Biochemist: The target is the phosphocarrier protein HPr from an unclassified Lachnospiraceae bacterium: MRQFDFNITSEIGMHARPAAGVAREAERYKSKISITHDDITLNGKSIIGLVALKARFGDDLTITIDGPDEDEAEKGMRKALKENLG

The starting nanobody, numbered sequentially along its chain, is: EVQLLESGGGLVQPGGSLRLSCAASGRTVSDFFMGWFRQAPGKGREFVATIFDSPDNTYYGDSVKGRFTISRDNSKNTAYLQMNSLRAEDTAVYYCAAYDPRNADSSNGDQFQYWGQGTQVTVSS

The predicted pose of the binder on its target:
Amino acid sequence: MRQFDFNITSEIGMHARPAAGVAREAERYKSKISITHDDITLNGKSIIGLVALKARFGDDLTITIDGPDEDEAEKGMRKALKENLG
Amino acid sequence: EVQLLESGGGLVQPGGSLRLSCAASGRTVSDFFMGWFRQAPGKGREFVATIFDSPDNTYYGDSVKGRFTISRDNSKNTAYLQMNSLRAEDTAVYYCAAYDPRNADSSNGDQFQYWGQGTQVTVSS
Repeated sequence: MRQFDFNITSEIGMHARPAAGVAREAERYKSKISITHDDITLNGKSIIGLVALKARFGDDLTITIDGPDEDEAEKGMRKALKENLG
Repeated sequence: EVQLLESGGGLVQPGGSLRLSCAASGRTVSDFFMGWFRQAPGKGREFVATIFDSPDNTYYGDSVKGRFTISRDNSKNTAYLQMNSLRAEDTAVYYCAAYDPRNADSSNGDQFQYWGQGTQVTVSS
């Protein structure tokens, strides 16, 4: 299991377009990927769920990755989060 | 309780246009993310479009992007799908769906909770 935090620096926050970019990256991996905001944990591979987190500029996310490819997934997710929400 | 009722389906020639409507009752459409899905005979249900919490916060399936536009009118409690440049492969039953982000949790947070009965769209020359 891998777990790390990410601070949102994009002014628009977790809108549909950034959520799609994050979910697309998450879909590349076999590992379960979850994203938590304000004690609500939702599927990181789901655009609907990611937008429903209502995460905005300045908010912190916790990413939890558990599975056979979790090391690769952490690298990919860190990059995707920076590109879409940084 | 939320009820969704689709209308506006029908028979249209390739290249034509239709606008689908999804009238909500029981609660206001402004409470929901609104979506459209479709199912062709013998195929699984395919995502078409979602409108989230603002008019420009939308997402489209690759097969319809640029041709379809999702919108809503809160004063009429109705969501819309404007379908332009229709093709034979757009033939399907179209379903309206609603997702309540206030009830999201880890058990149901990636699934629309409310569904309409569907409206048939047929694109044929």

Structural biologist: Every structure and binding outcome here is a computed prediction, and none is an experimental measurement.

Biochemist: The first round gives the nanobody leucine in place of Tyr59 in CDR2 and tyrosine in place of Asp110 in CDR3. What happens?

Structural biologist: The modelled interaction gets weaker. Leucine still reaches the target's Ile47 but not its Ala20, and tyrosine rests against target Ser46 without the aspartate's hydrogen bond to Asn43. The binder's Thr50 also leaves target Ile48. The starting design remains the incumbent.

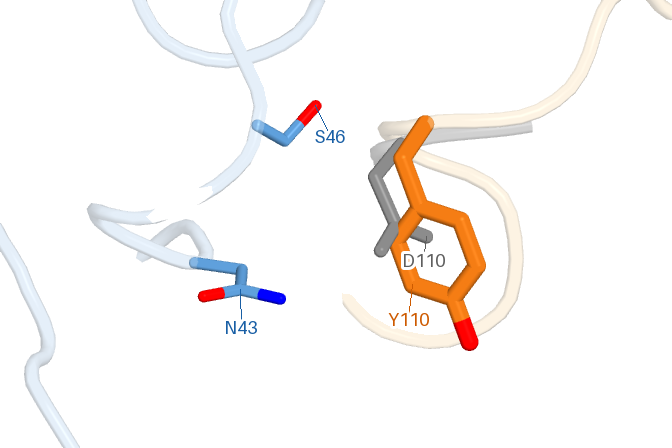
Tyrosine in place of Asp110 near Asn43 and Ser46, with the old side chain gray, the new one orange and target residues blue. Only one of the repeated predictions is pictured each time, with dashes for its possible hydrogen bonds; the text follows the consensus of the predictions, so the two can differ.

Biochemist: What about glycine in place of Pro101 and asparagine in place of Asp105, both in CDR3?

Structural biologist: Computed binding is essentially unchanged. Proline's packing against target Lys54 gives way to a backbone hydrogen bond, residue 105 stays peripheral, and the binder's Ser106 bonds to the backbone of target Thr41. These exchanges may cancel out. Neither edit is kept.

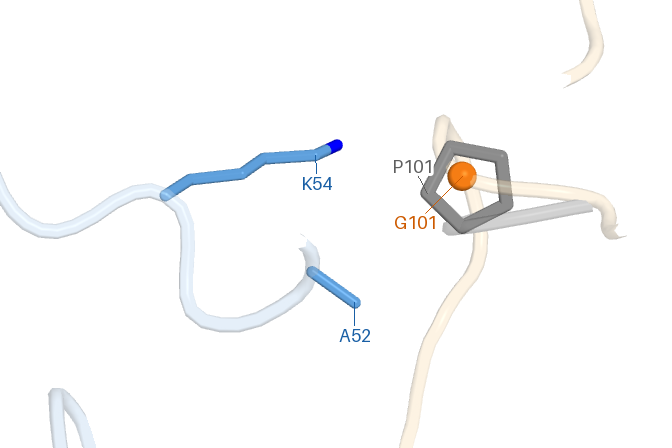
Glycine in place of Pro101, beside target Ala52 and Lys54.

Biochemist: And proline in place of both Ala104 and Ser106?

Structural biologist: That is predicted to bind about equally well. Both prolines lie against target Leu42, which the alanine already touches and the serine only grazes. The binder's Asp110 shifts from target Ser46 toward Leu42, Gly49 and the Asn43 backbone. CDR3 seems to tolerate stiffening here without benefiting, so the incumbent stays.

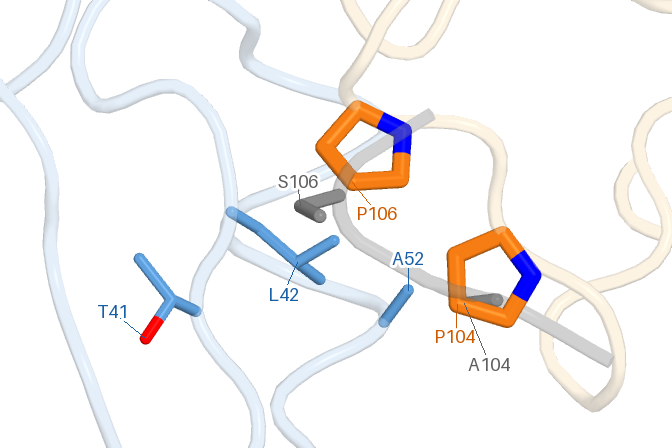
Proline in place of Ala104 and Ser106, near target Thr41, Leu42 and Ala52.

Biochemist: Next comes glutamate in place of Phe33 in CDR1, with glutamine in place of Pro101.

Structural biologist: Computed binding goes down sharply, and no reliable complex emerges. In the incumbent, Phe33 covers the target's Val51 and Ala52, while Pro101 meets its Lys54. A charge against that nonpolar patch is plausibly costly, though the glutamine may share the blame.

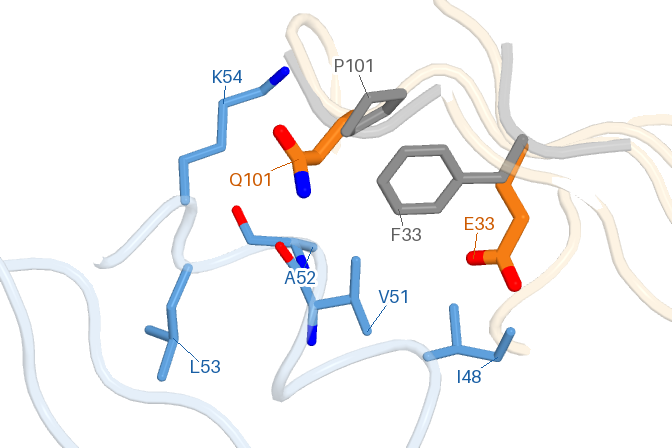
Glutamate in place of Phe33 and glutamine in place of Pro101, overlaid on the earlier pose near target Val51, Ala52 and Lys54.

Biochemist: In CDR2, how do asparagine in place of Asp53 and serine in place of Asn57 fare?

Structural biologist: They are expected to hurt badly, leaving the nanobody's placement uncertain. Asn57 lies against target His15 and hydrogen-bonds to the Ala16 backbone, which serine may be too short to reach. Asp53 has no consistent partner, though its charge could still matter.

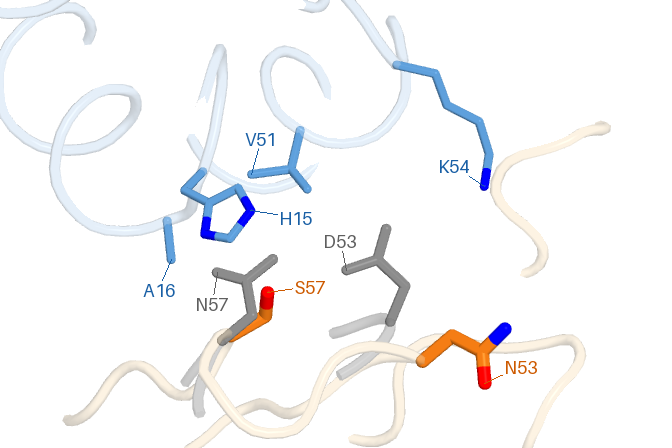
Serine in place of Asn57 and asparagine in place of Asp53, overlaid on the earlier pose near target His15, Ala16 and Lys54.

Biochemist: Suppose we take tryptophan in place of Phe33 and isoleucine in place of Tyr99.

Structural biologist: The pair is computed to be unfavorable. Tryptophan keeps target Val51 and Ala52 and adds Ile48, but isoleucine, in CDR3, loses the tyrosine's hold on Ile48 and Ala52. The bigger ring apparently cannot compensate, or brings its own cost. We still have the starting design.

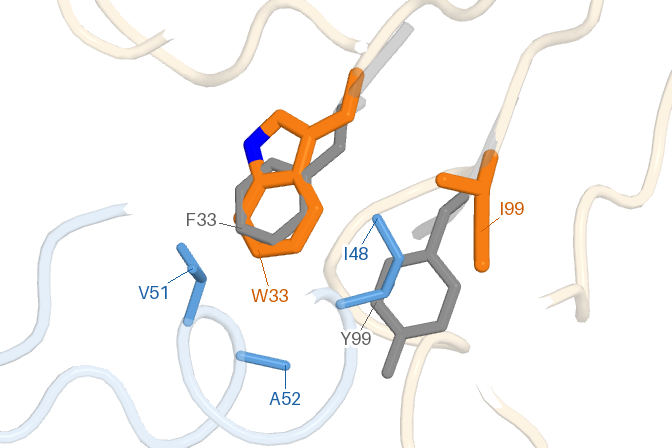
Tryptophan in place of Phe33 and isoleucine in place of Tyr99, by target Ile48, Val51 and Ala52.

Biochemist: What do lysine in place of Tyr99 and glutamate in place of Ser106 do?

Structural biologist: Computed binding goes up, making this the incumbent. Where serine scarcely touches the target's strands, glutamate forms a salt bridge with Lys32, hydrogen-bonds to Ser34 and lies along Thr41 and Leu42. Lysine gives up target Ala52 but keeps Ile48, presumably through its hydrocarbon stem. The binder's Phe33 replaces Thr50 against Ile48, and its Asp53 pairs with target Lys54.

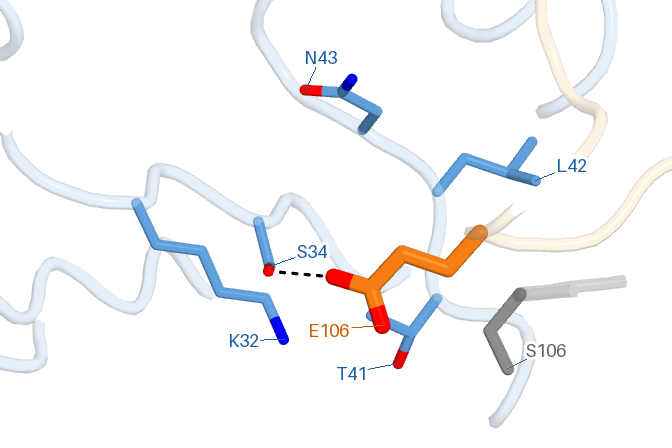
Glutamate in place of Ser106, among target Lys32, Ser34, Thr41 and Leu42.

Biochemist: From there, what about phenylalanine in place of Lys99 and serine in place of Glu106?

Structural biologist: That is predicted to bind worse and is dropped. Phenylalanine still contacts target Ile48, but serine exchanges the glutamate's whole network for a backbone hydrogen bond with target Thr41, which I suspect is the main cost. The binder's Asp53 also loses its salt bridge.

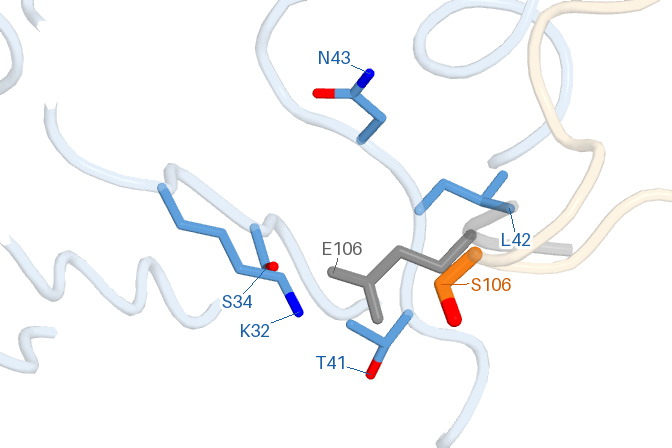
Serine in place of Glu106, near target Lys32, Ser34 and Thr41.

Biochemist: This round has aspartate in place of Asn57 and glutamate in place of Gln111.

Structural biologist: The modelled interaction gets stronger, and both edits carry forward. The contacts hardly explain it. Aspartate keeps target His15 and the Ala16 backbone, though without a hydrogen bond to the histidine, while residue 111 in CDR3 has no lasting contact. The binder's Pro101 regains target Lys54. Perhaps a carboxylate suits the backbone amide at the start of Ala16's helix.

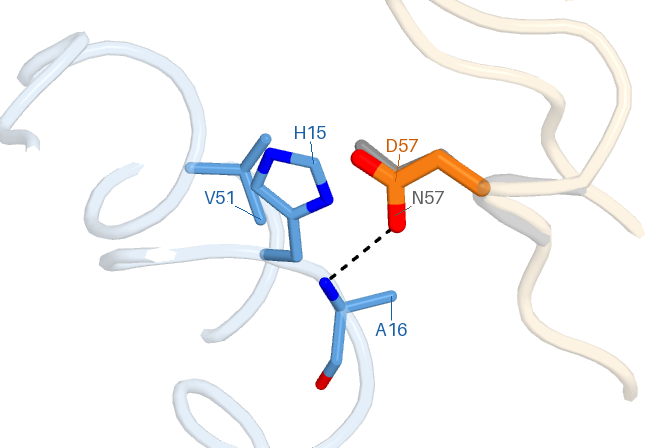
Aspartate in place of Asn57, beside target His15 and Ala16.

Biochemist: How about glutamate in place of Asp53 and threonine in place of Asp110?

Structural biologist: They are computed to be strongly unfavorable. Glutamate pairs with target Arg56 as well as Lys54, but threonine loses the aspartate's hydrogen bond to target Ser46. The binder's Glu106 also lets go of target Lys32, Ser34 and Leu42. An extra salt bridge apparently cannot offset a disturbed CDR3.

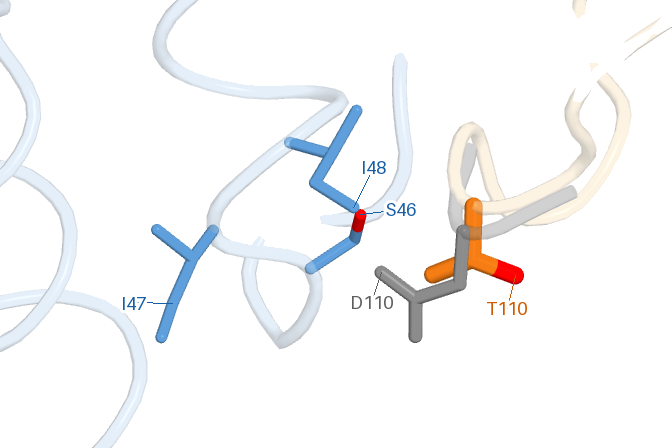
Threonine in place of Asp110, near target Ser46, Ile47 and Ile48.

Biochemist: And arginine in place of Phe52, with alanine in place of Gly109?

Structural biologist: Computed binding falls steeply, with no dependable pose. In the incumbent, CDR2's Phe52 nestles against target Ala16, Ile48 and Val51, a greasy site likely to resist a charge. Gly109 in CDR3 shares a backbone hydrogen bond with target Gly49, and I cannot separate the two effects.

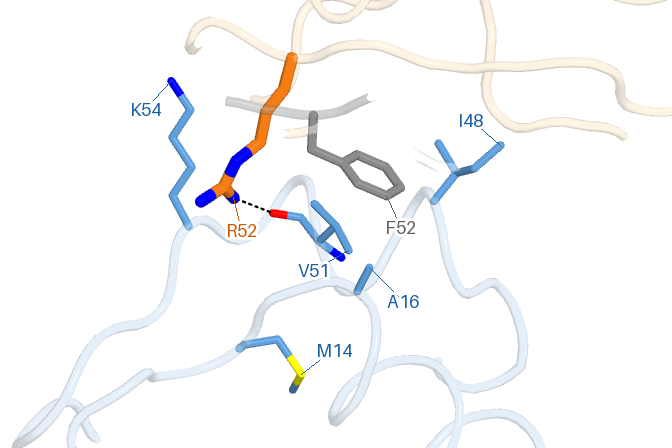
Arginine in place of Phe52, near target Ala16, Ile48 and Val51.

Biochemist: What if glutamate in place of Asp53 comes with asparagine in place of Asp57?

Structural biologist: The combination is expected to hurt. This time glutamate misses target Lys54 and only brushes Val51, so extra length does not guarantee the salt bridge. Asparagine retains target His15 and Ala16 but lacks the charge. The incumbent is unchanged.

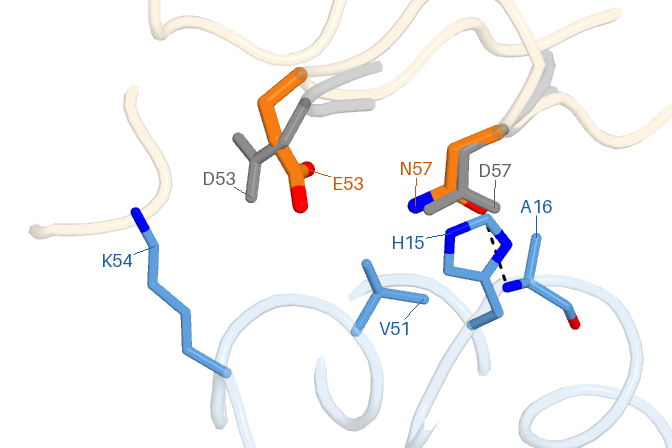
Glutamate in place of Asp53 and asparagine in place of Asp57, near target His15, Ala16, Val51 and Lys54.

Biochemist: Now take serine in place of Asp53 and histidine in place of Asp110.

Structural biologist: This is predicted to bind far worse, and it settles into no convincing arrangement. The edits remove the carboxylates that engage target Lys54 and Ser46, respectively. Either loss could be responsible, as could histidine's bulk.

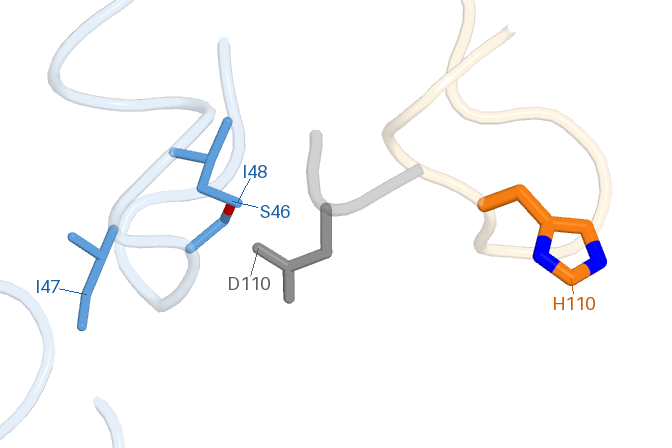
Histidine in place of Asp110, overlaid on the earlier pose near target Ser46, Ile47 and Ile48.

Biochemist: What follows from proline in place of Thr28 and serine in place of Glu106?

Structural biologist: The modelled interaction weakens, so neither is kept. Residue 28 in CDR1 stays clear of the target. Serine forfeits the bonds to target Lys32 and Ser34 and merely skims Leu42, while the binder's Phe33 slips off Ile48. Serine has now cost predicted binding with different companion edits, suggesting that the glutamate matters.

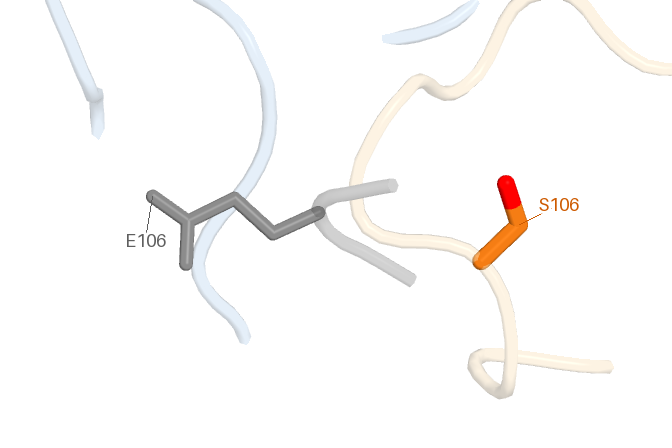
Serine in place of Glu106, with the old binder overlaid on the new pose and no target residue near enough to draw.

Biochemist: Then consider threonine in place of Asp105 and serine in place of Gly109.

Structural biologist: Together they are expected to help, and they enter the incumbent. Serine hydrogen-bonds to the backbone of target Asn43, replacing glycine's backbone bond with Gly49. Threonine, like the aspartate, only grazes target Thr41 and Leu42. The new bond may anchor CDR3 better, though neither edit is isolated.

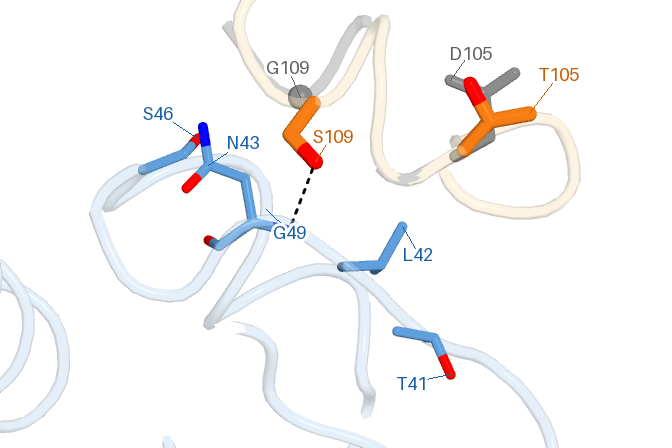
Serine in place of Gly109 and threonine in place of Asp105, near target Thr41, Leu42, Asn43 and Gly49.

Biochemist: What about asparagine in place of Asp57 and glycine in place of Ser109?

Structural biologist: Computed binding goes down, and the incumbent holds. Glycine trades target Asn43 for Gly49 again, and the binder's Glu106 loses a backbone bond with target Thr41. Asparagine makes the same contacts as aspartate, so any cost there may come from the missing charge.

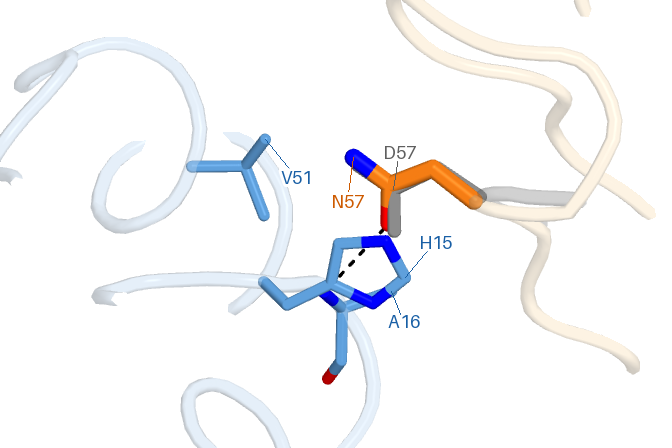
Asparagine in place of Asp57, beside target His15 and Ala16.

Biochemist: And proline in place of Phe33, with tyrosine in place of Ser109?

Structural biologist: The modelled interaction gets much weaker. Proline abandons target Ile48, Val51 and Ala52. Tyrosine reaches target Ile40, Leu42 and Ala52 but sacrifices the Asn43 bond. Although the binder's Tyr59 gains a hydrogen bond to target Arg24, its Lys99 and Pro101 disengage, suggesting that the central packing has loosened.

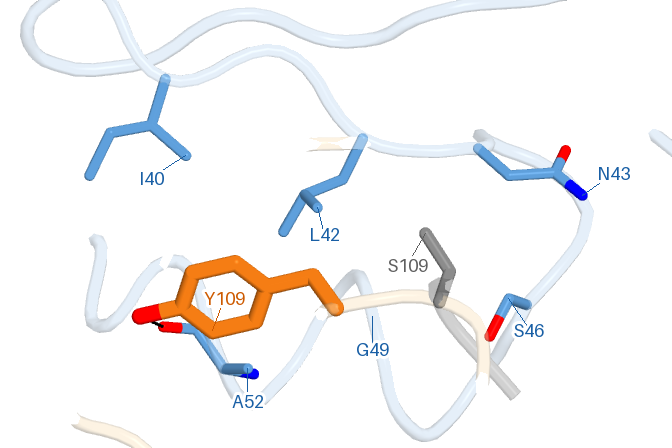
Tyrosine in place of Ser109, near target Ile40, Leu42, Asn43 and Ala52.

Biochemist: How do phenylalanine in place of Pro101 and asparagine in place of Thr105 fare?

Structural biologist: They are expected to hurt severely. Phenylalanine keeps target Lys54 but loses Ala52, and asparagine drifts from target Thr41 and Leu42. Such modest contact changes leave the size of the drop unexplained, though the large ring may fit this loop poorly.

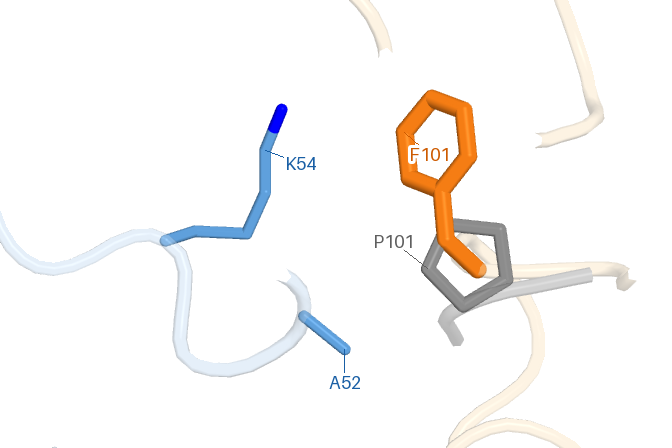
Phenylalanine in place of Pro101, by target Ala52 and Lys54.

Biochemist: Which design comes out best overall?

Structural biologist: The incumbent, carrying Asp57, Lys99, Thr105, Glu106, Ser109 and Glu111. It is predicted to bind far better than the start, with a confidently modelled interface: EVQLLESGGGLVQPGGSLRLSCAASGRTVSDFFMGWFRQAPGKGREFVATIFDSPDDTYYGDSVKGRFTISRDNSKNTAYLQMNSLRAEDTAVYYCAAKDPRNATESNSDEFQYWGQGTQVTVSS

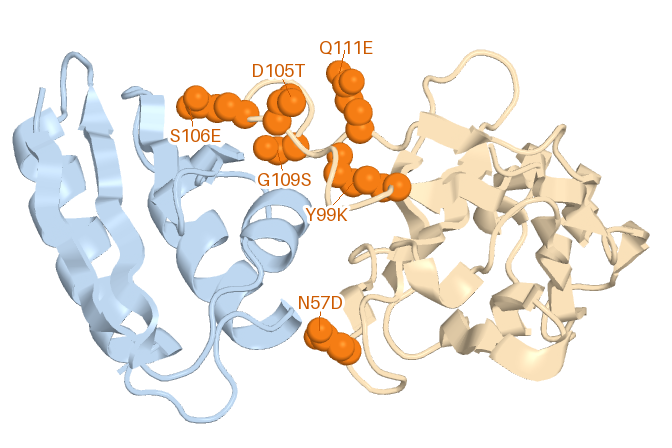
The final complex, with the target pale blue, the binder pale orange and side chains that differ from the start as orange spheres.

Biochemist: So what does this target want from a binder?

Structural biologist: The predictions favor a nonpolar center with polar anchors around it. The binder's Phe33 and Phe52 cover the target's helical patch at Ile48 and Val51, supported by Tyr59, Lys99, Pro101 and Phe112. Around them, the favored binder residues are glutamate at 106 for target Lys32 and Ser34, a small hydroxyl at 109 for the Asn43 backbone, and aspartates at 53 for Lys54, at 57 for His15 and Ala16, and at 110 for Ser46.

Since edits come in pairs, individual credit remains an inference. Still, the predictions argue against charges at binder positions 33 and 52, proline at 33, large rings at 101 and 109, and replacing those acidic anchors, even with close chemical relatives.